# Two Helices on VPS35: A Walk Along the Interface

The target was VPS35 from Mesangiospermae, a core subunit of the retromer complex that sorts cargo from endosomes; the chain used may be one domain of it.

Target sequence: MNVFGVENRDTLTHKATGYSAKLLKKPDQCRAVYACSHLFWVDEQDGTKDGERVLLCLKRALRIANAAQQMANATRGSSGPVILFIEILNKYIYFFEKGNPQITSSVLQGLIELIKTEMQSDSTSDPSADAFLASTLRYIQFQKQKGGVMGEKYEPIKV

The binder was a 63-residue miniprotein built mainly from two helices.

Starting binder sequence: MKFSEEEIQRLIRRVARSVFEQIYFVRRFFEDGGDYEESGEIIRRFLSALFYLLIIIIRIFRD

Folding the sequences together gives this model.
């Protein structure tokens, strides 16, 4: 069971988001926010699993990552934070495998396409982000090749 | 409202367990197709995220 009942989750979400926003740098805010997703998913039998709040955290992190990208674009010479989007994709994949019904194969496909678009339009190359995305896509392909329950979950995703 | 010490301890243990599950997931991730040399960098990024979460939890329950 989650430590908090349903009525306390709104308060917890507000406080966690508030403290995350006080961090100085956007990448740190983004990371704090997507980590907050772990407050709302209890991977236990009969445990409460709040898939909606998990997705809320991850979507907020995406908005922060986008803001960080815009700030980097305006600051010339700063490396773009496209790596943040890939970090968030890996959180989506983690919860996708855990069975969060709000995170479907269609949702994953959309985020993968967004990341590819962001990397194509970014004039600054980031070898770490390139390698991280490649590793993530290769992982998905391996799950499809292995088959079974997990392979079937990934089958609709084109990488 | 304030939370009991017992509730705070359970939340901390829950978060710690989630971190270890995430680290195990990342290691399997690289064993199953990822570039092994990049596992350390990815693990560090997720550990950094956990650190901020732990600080946030402390602030929520101390404030």

No laboratory binding data enter this account: the structures and the outcomes alike are computed.

In the starting model, helix 1 of the binder ran past the target's H38, D43, E44, Y94 and K98 toward Y139. It carried many polar and charged residues, among them R17, which paired with the target's E44, and E21, which paired with K98. Helix 2 was greasier. Its F46, L53, I56 and I60 lay against a largely nonpolar surface that included the target's Y34, A35, L39, A16 and Y19, while Y52 hydrogen-bonded to D28.

Each round tried one or two mutations on the running best, meaning the best design so far. A mutation was carried forward only if the prediction improved.

## The end of helix 1

The first round tested G33S. G33 sat at the end of helix 1, only grazing the target's R138. The binding call was a prediction of no real change relative to the running best, so G33 stayed. S33 made only light contact with S135 and R138. Nearby, the binder's D35 gained a hydrogen bond to S135 and a salt bridge with R138, while R28 lost its hydrogen bond to Y139 and F29 its packing on S135. These gains and losses may have roughly offset each other.

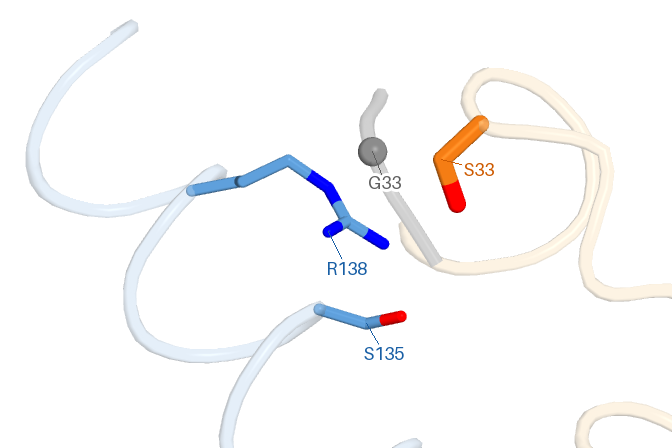
G33S, with the old binder laid onto the new pose, near target residues S135 and R138; the old side chain is gray, the new one orange and the target's residues blue. Throughout, dashed lines are the polar contacts of just the one model drawn; only those that persist from model to model count as bonds in the text.

## The middle of helix 2

The next round paired R14Q with F46D. On helix 1, R14 packed on the target's V42; on helix 2, F46 packed on Y34, E87 and K91. With both installed, the design was predicted to be a far inferior binder, and neither was kept. The model gave no reliable placement for Q14 or D46, so their new contacts can't be read. Putting a negative charge where an aromatic ring had met a partly greasy surface is a plausible cause, but the pair was never separated.

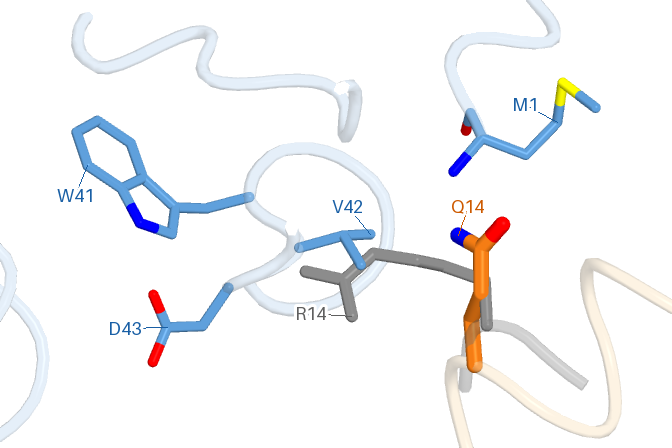
R14Q near target residues M1, W41, V42 and D43.

R45N came next. R45, also on helix 2, packed on the target's I83 and E87 and formed a salt bridge with E87, but it also lay close to R31, another positive charge. Against this target, the mutation was predicted to be favorable, and N45 joined the running best. N45 hydrogen-bonded to Y34 and packed on E87 and F132. Relief from the like charge of R31 probably helped, even at the cost of the salt bridge. On helix 1, R14 gained a salt bridge with D46, and E21 exchanged its hydrogen bond to Y94 for one to the backbone of D43.

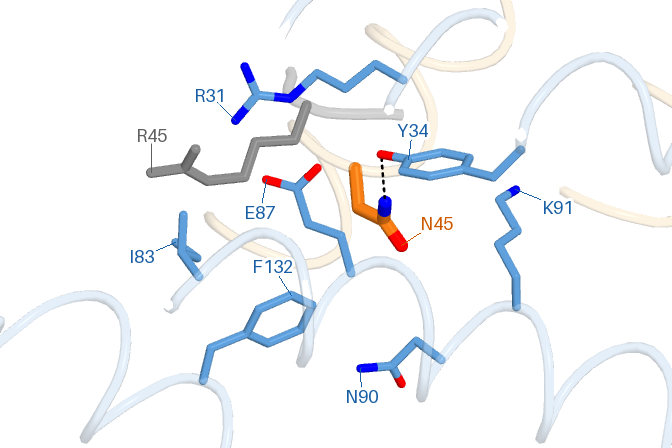
R45N near target residues R31, Y34, I83, E87, N90, K91 and F132.

## The center of helix 1 and the tail of helix 2

Q22L changed a residue at the center of helix 1. Q22 hydrogen-bonded to the target's H38 and packed on H38 and Y94. As a result of the mutation, predicted affinity toward the target was lost, and Q22 was retained. L22 packed on K91 and Y94, but the binder shifted, and R14 and E21 lost their contacts with D46 and D43. Leucine cannot form glutamine's side-chain hydrogen bonds, which may explain part of the loss.

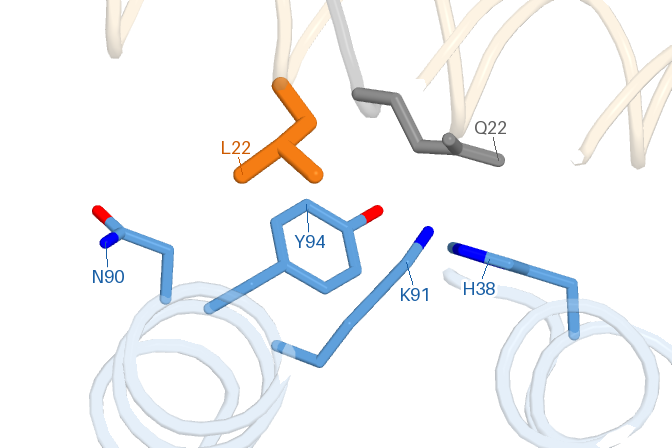
Q22L near target residues H38, N90, K91 and Y94.

The following round combined S18L with I60W. S18, on helix 1, made only light contact with the target's H38, V42 and Y94. I60, near the end of helix 2, packed on L12, K15, A16 and Y19. The binding call was a prediction of much weaker binding than the running best, and both mutations were dropped. Neither new side chain could be placed with confidence. Tryptophan's bulk may have been too much for the space isoleucine had filled, but S18L could equally have contributed.

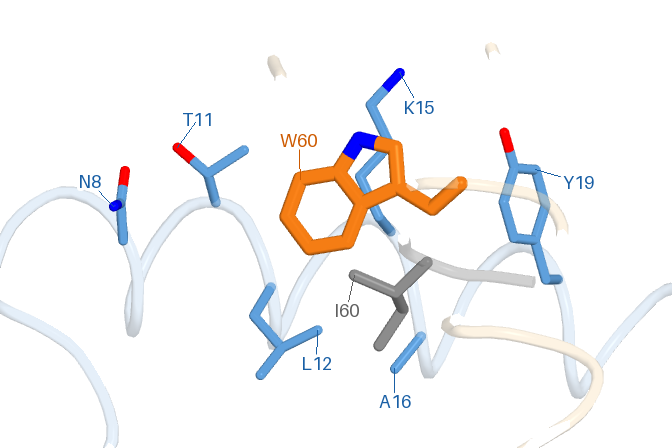
I60W near target residues N8, T11, L12, K15, A16 and Y19.

## The second half of helix 1

F25R replaced an aromatic residue with a charged one. F25 packed on the target's I93, Y94, E97 and Y139. With R25 installed, the design was predicted to be a superior binder, and R25 was carried forward. Yet R25 itself only skimmed Y139. The binder had shifted: V15 and V19 now packed on H38 and R14 on E44, while R14's salt bridge with D46 and E21's hydrogen bond to the backbone of D43 were gone. The contacts don't explain the gain.

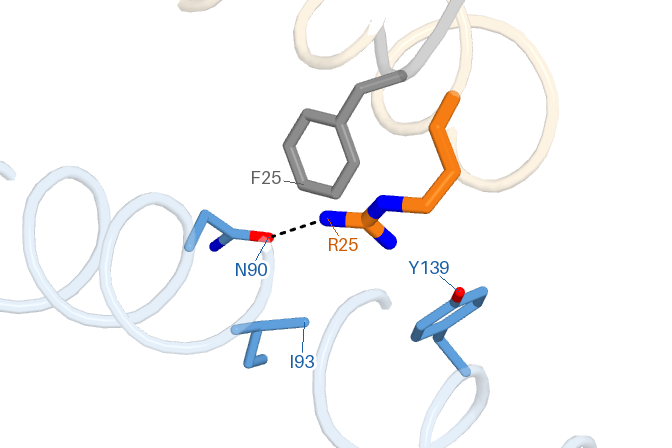
F25R, with the old binder laid onto the new pose, near target residues N90, I93 and Y139.

One turn farther along, F29I was tried. F29 packed on the target's R138, Y139 and F142. The mutation was predicted to be favorable against the target, and I29 entered the running best. I29 packed on S135, T136 and Y139. The smaller, still greasy side chain may simply have fitted better, though F30 and D35 lost their packing on A131, and E38 lost its packing on S128.

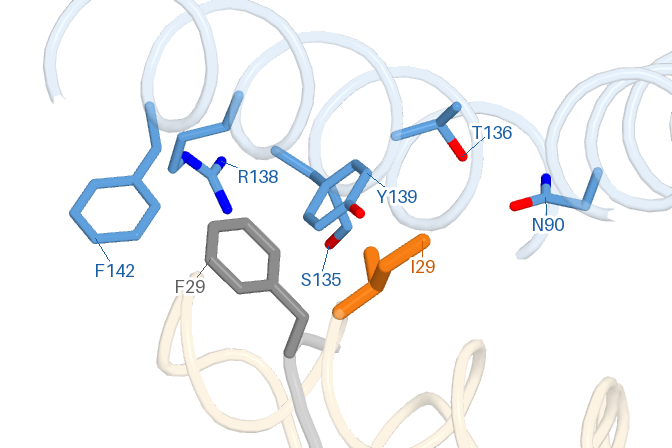
F29I near target residues N90, S135, T136, R138, Y139 and F142.

E21L and F30L were then tested together. E21 hydrogen-bonded to and packed on the target's Y94 and formed a salt bridge with K98; F30 packed on F132 and S135. As a result of the pair, predicted affinity was lost, and both original residues stayed. L21 held no steady contact, and L30 turned to R138, Y139 and F142. The binder also shifted, and S18 lost its hydrogen bond to H38. Leucine cannot replace glutamate's polar contacts, but this pair doesn't show which mutation did the harm.

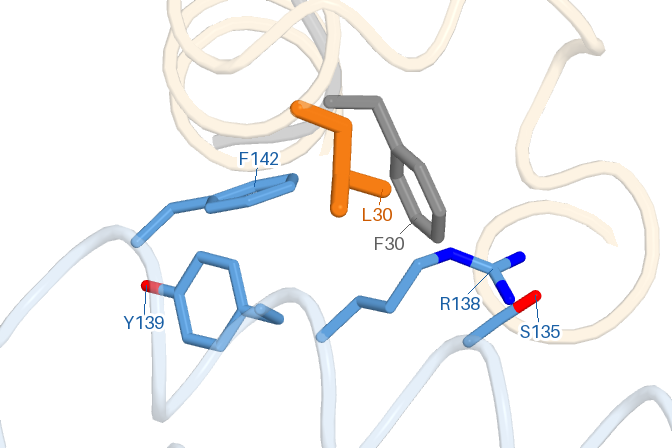
F30L, with the old binder laid onto the new pose, near target residues S135, R138, Y139 and F142.

## The charged stretch of helix 1

E21D shortened the same acidic side chain, which still touched the target's Y94 and K98. The binding call was a predicted tie with the running best, and E21 was kept. D21 preserved the hydrogen bond to Y94, the packing there and the salt bridge with K98, as might be expected when the charge is conserved.

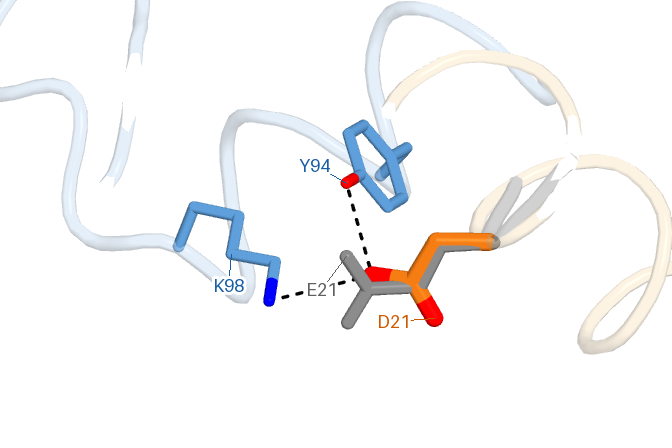
E21D near target residues Y94 and K98.

R17K exchanged one positive charge for another, at a residue that formed a salt bridge with the target's E44. With K17 installed, the design was predicted to be an equivalent binder, and R17 remained. K17 only brushed E44, so the modelled salt bridge was lost without a visible penalty.

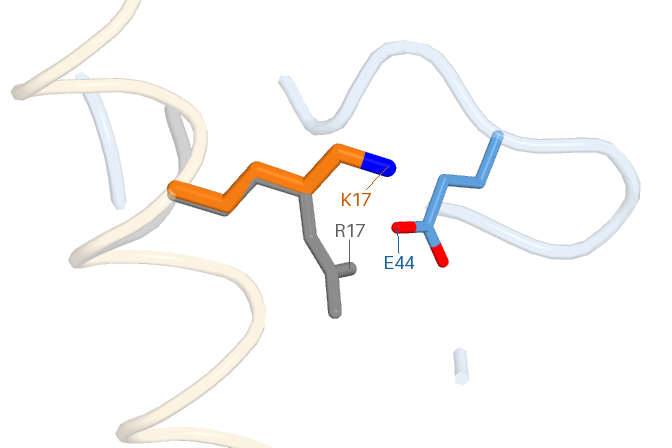
R17K near target residue E44.

E21R reversed the charge at the position that met the target's Y94 and K98. The predicted effect against the target was essentially nil, and E21 stayed. R21 still packed on Y94 but lost both the hydrogen bond and the salt bridge, and S18 lost its hydrogen bond to Y94. Losing the K98 pairing was therefore not costly in itself, so that loss alone is a poor explanation for the E21L and F30L result.

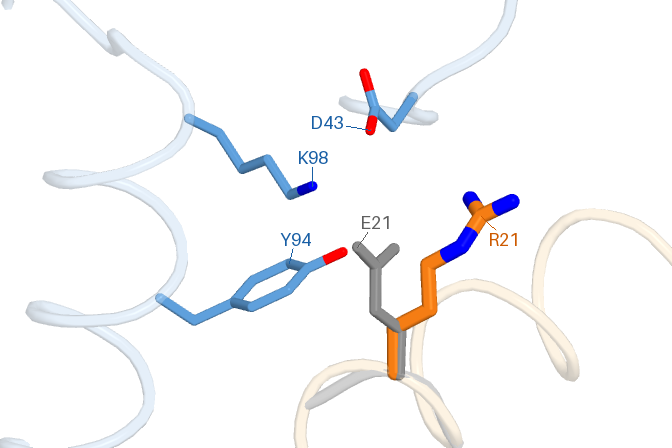
E21R near target residues D43, Y94 and K98.

## The greasy face of helix 2

F61L changed a residue near the end of helix 2, where F61 packed on the target's L12. Predicted affinity was neither gained nor lost, and F61 was retained. L61 made no steady contact with the target, which suggests that F61's single contact mattered little.

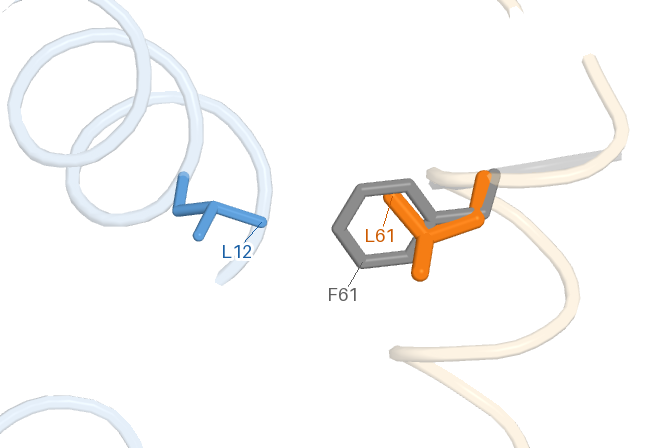
F61L near target residue L12.

F30Y and F46W were tried as a pair. F30 packed on the target's F132 and S135; F46 packed on Y34, E87, K91 and F132. The binding call was a prediction of far weaker binding than the running best, and neither was kept. Y30 held the same two contacts. W46 gained a hydrogen bond to Y34 and packed on Y34, N90 and K91, but lost E87 and F132. V26 and A49 also lost packing. The larger tryptophan may have crowded its neighbors, although F30Y cannot be cleared.

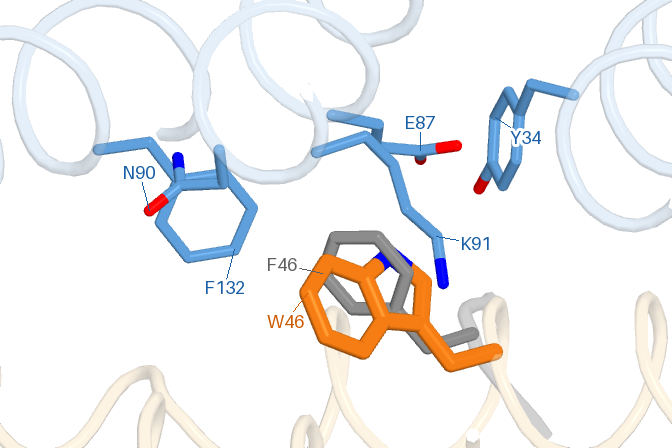
F46W near target residues Y34, E87, N90, K91 and F132.

## Back along helix 1

V19A trimmed a side chain that packed on the target's H38. With A19 installed, the design was predicted to be an equivalent binder, and V19 stayed. A19 still packed on H38, and the backbone of S18 gained a hydrogen bond to Y94. The extra bulk of valine seemed to matter little.

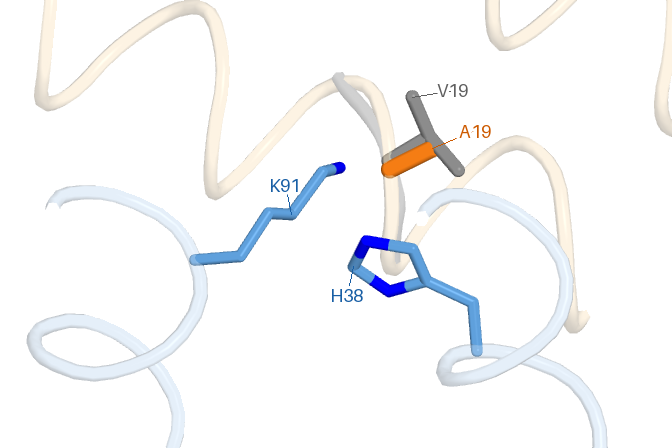
V19A near target residues H38 and K91.

G33S returned, this time with R59M. In this running best, G33's backbone hydrogen-bonded to the target's R138, and R59, on helix 2, packed on Y19. Against the target, the pair was predicted to have no appreciable effect, and neither was adopted. S33 hydrogen-bonded to S135 and packed on S135 and R138, while M59 kept the packing on Y19. The added contacts brought no predicted benefit.

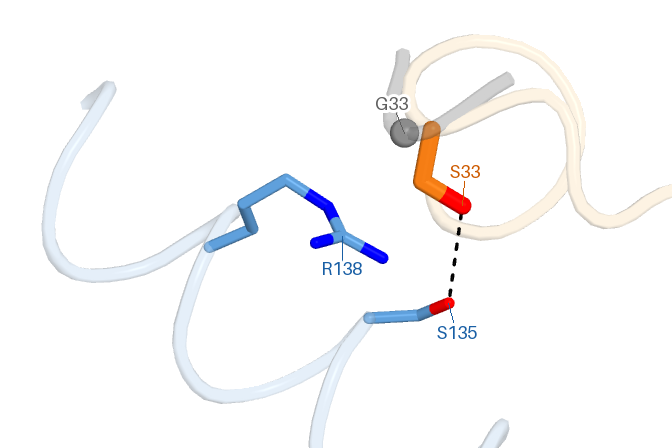
G33S near target residues S135 and R138.

## The N-terminal loop and the start of helix 1

The last round joined F3L with S18D. F3, in the binder's N-terminal loop, packed on the target's V3. S18 hydrogen-bonded to H38 and Y94 and packed on H38. As a result of the pair, predicted affinity was gained, and both were carried forward. L3 packed on the target's M1 and V3. D18 packed on D43 and hydrogen-bonded to its backbone, despite the like charge nearby. That new hydrogen bond may have helped, but the two mutations were not tested apart.

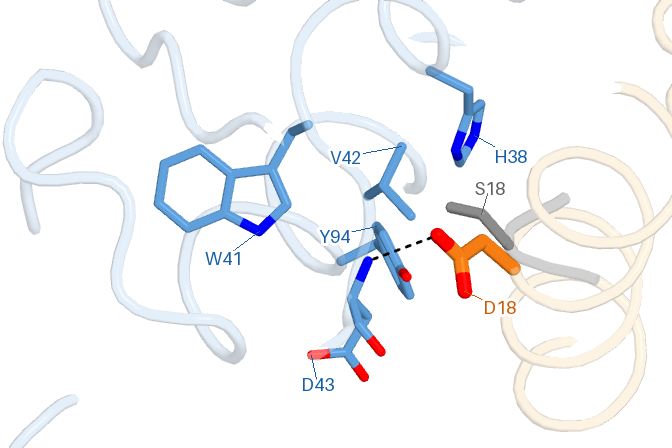
S18D near target residues H38, W41, V42, D43 and Y94.

The overall best design therefore carried F3L, S18D, F25R, F29I and R45N, and was predicted to be far better than the start.

Final binder sequence: MKLSEEEIQRLIRRVARDVFEQIYRVRRIFEDGGDYEESGEIIRNFLSALFYLLIIIIRIFRD

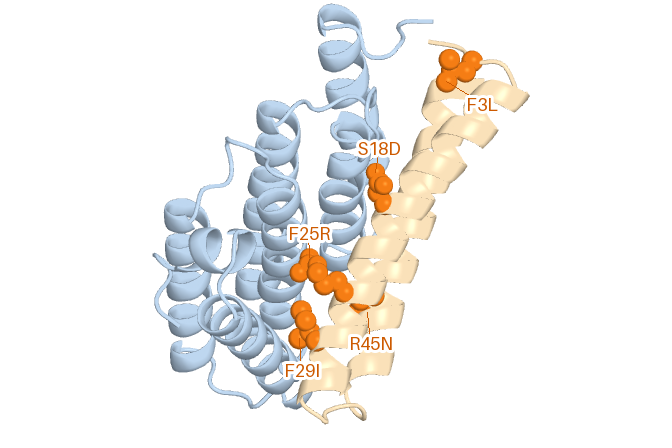
The whole final complex, with the target pale blue, the binder pale orange and the side chains that differ from the start as orange spheres.

## What this target wants from a binder

The predictions favor a greasy helix 2. In the final model, F46, A49, L53, I56, I57 and I60 covered a surface that included the target's Y34, A35, L39, A16 and Y19, and Y52 added a hydrogen bond to D28. Most of these positions were never mutated, so their importance is inferred from contacts. At 46, phenylalanine is the safest choice: designs with aspartate or tryptophan there fared far worse, though each had a second mutation. Tryptophan at 60 deserves the same caution. At 45, near the target's R31, neutral asparagine was favored over arginine.

Helix 1 wants more polarity. Position 22 favors glutamine over leucine. Positive side chains at 14 and 17 suit the acidic E44, although lysine served as well as arginine at 17. Arginine was favored at 25 for reasons the contacts leave open, and isoleucine over phenylalanine at 29. Aspartate at 18 and leucine at 3 were favored only as a pair.

Other positions were forgiving. Position 21 accepted glutamate, aspartate or arginine, while leucine there was tested only alongside F30L, in a design that fared worse. Alanine at 19, leucine at 61 and serine at 33 changed little. The predictions advise against spending effort on such spots, against placing a positive charge beside R31, and against assuming that an added contact means stronger binding.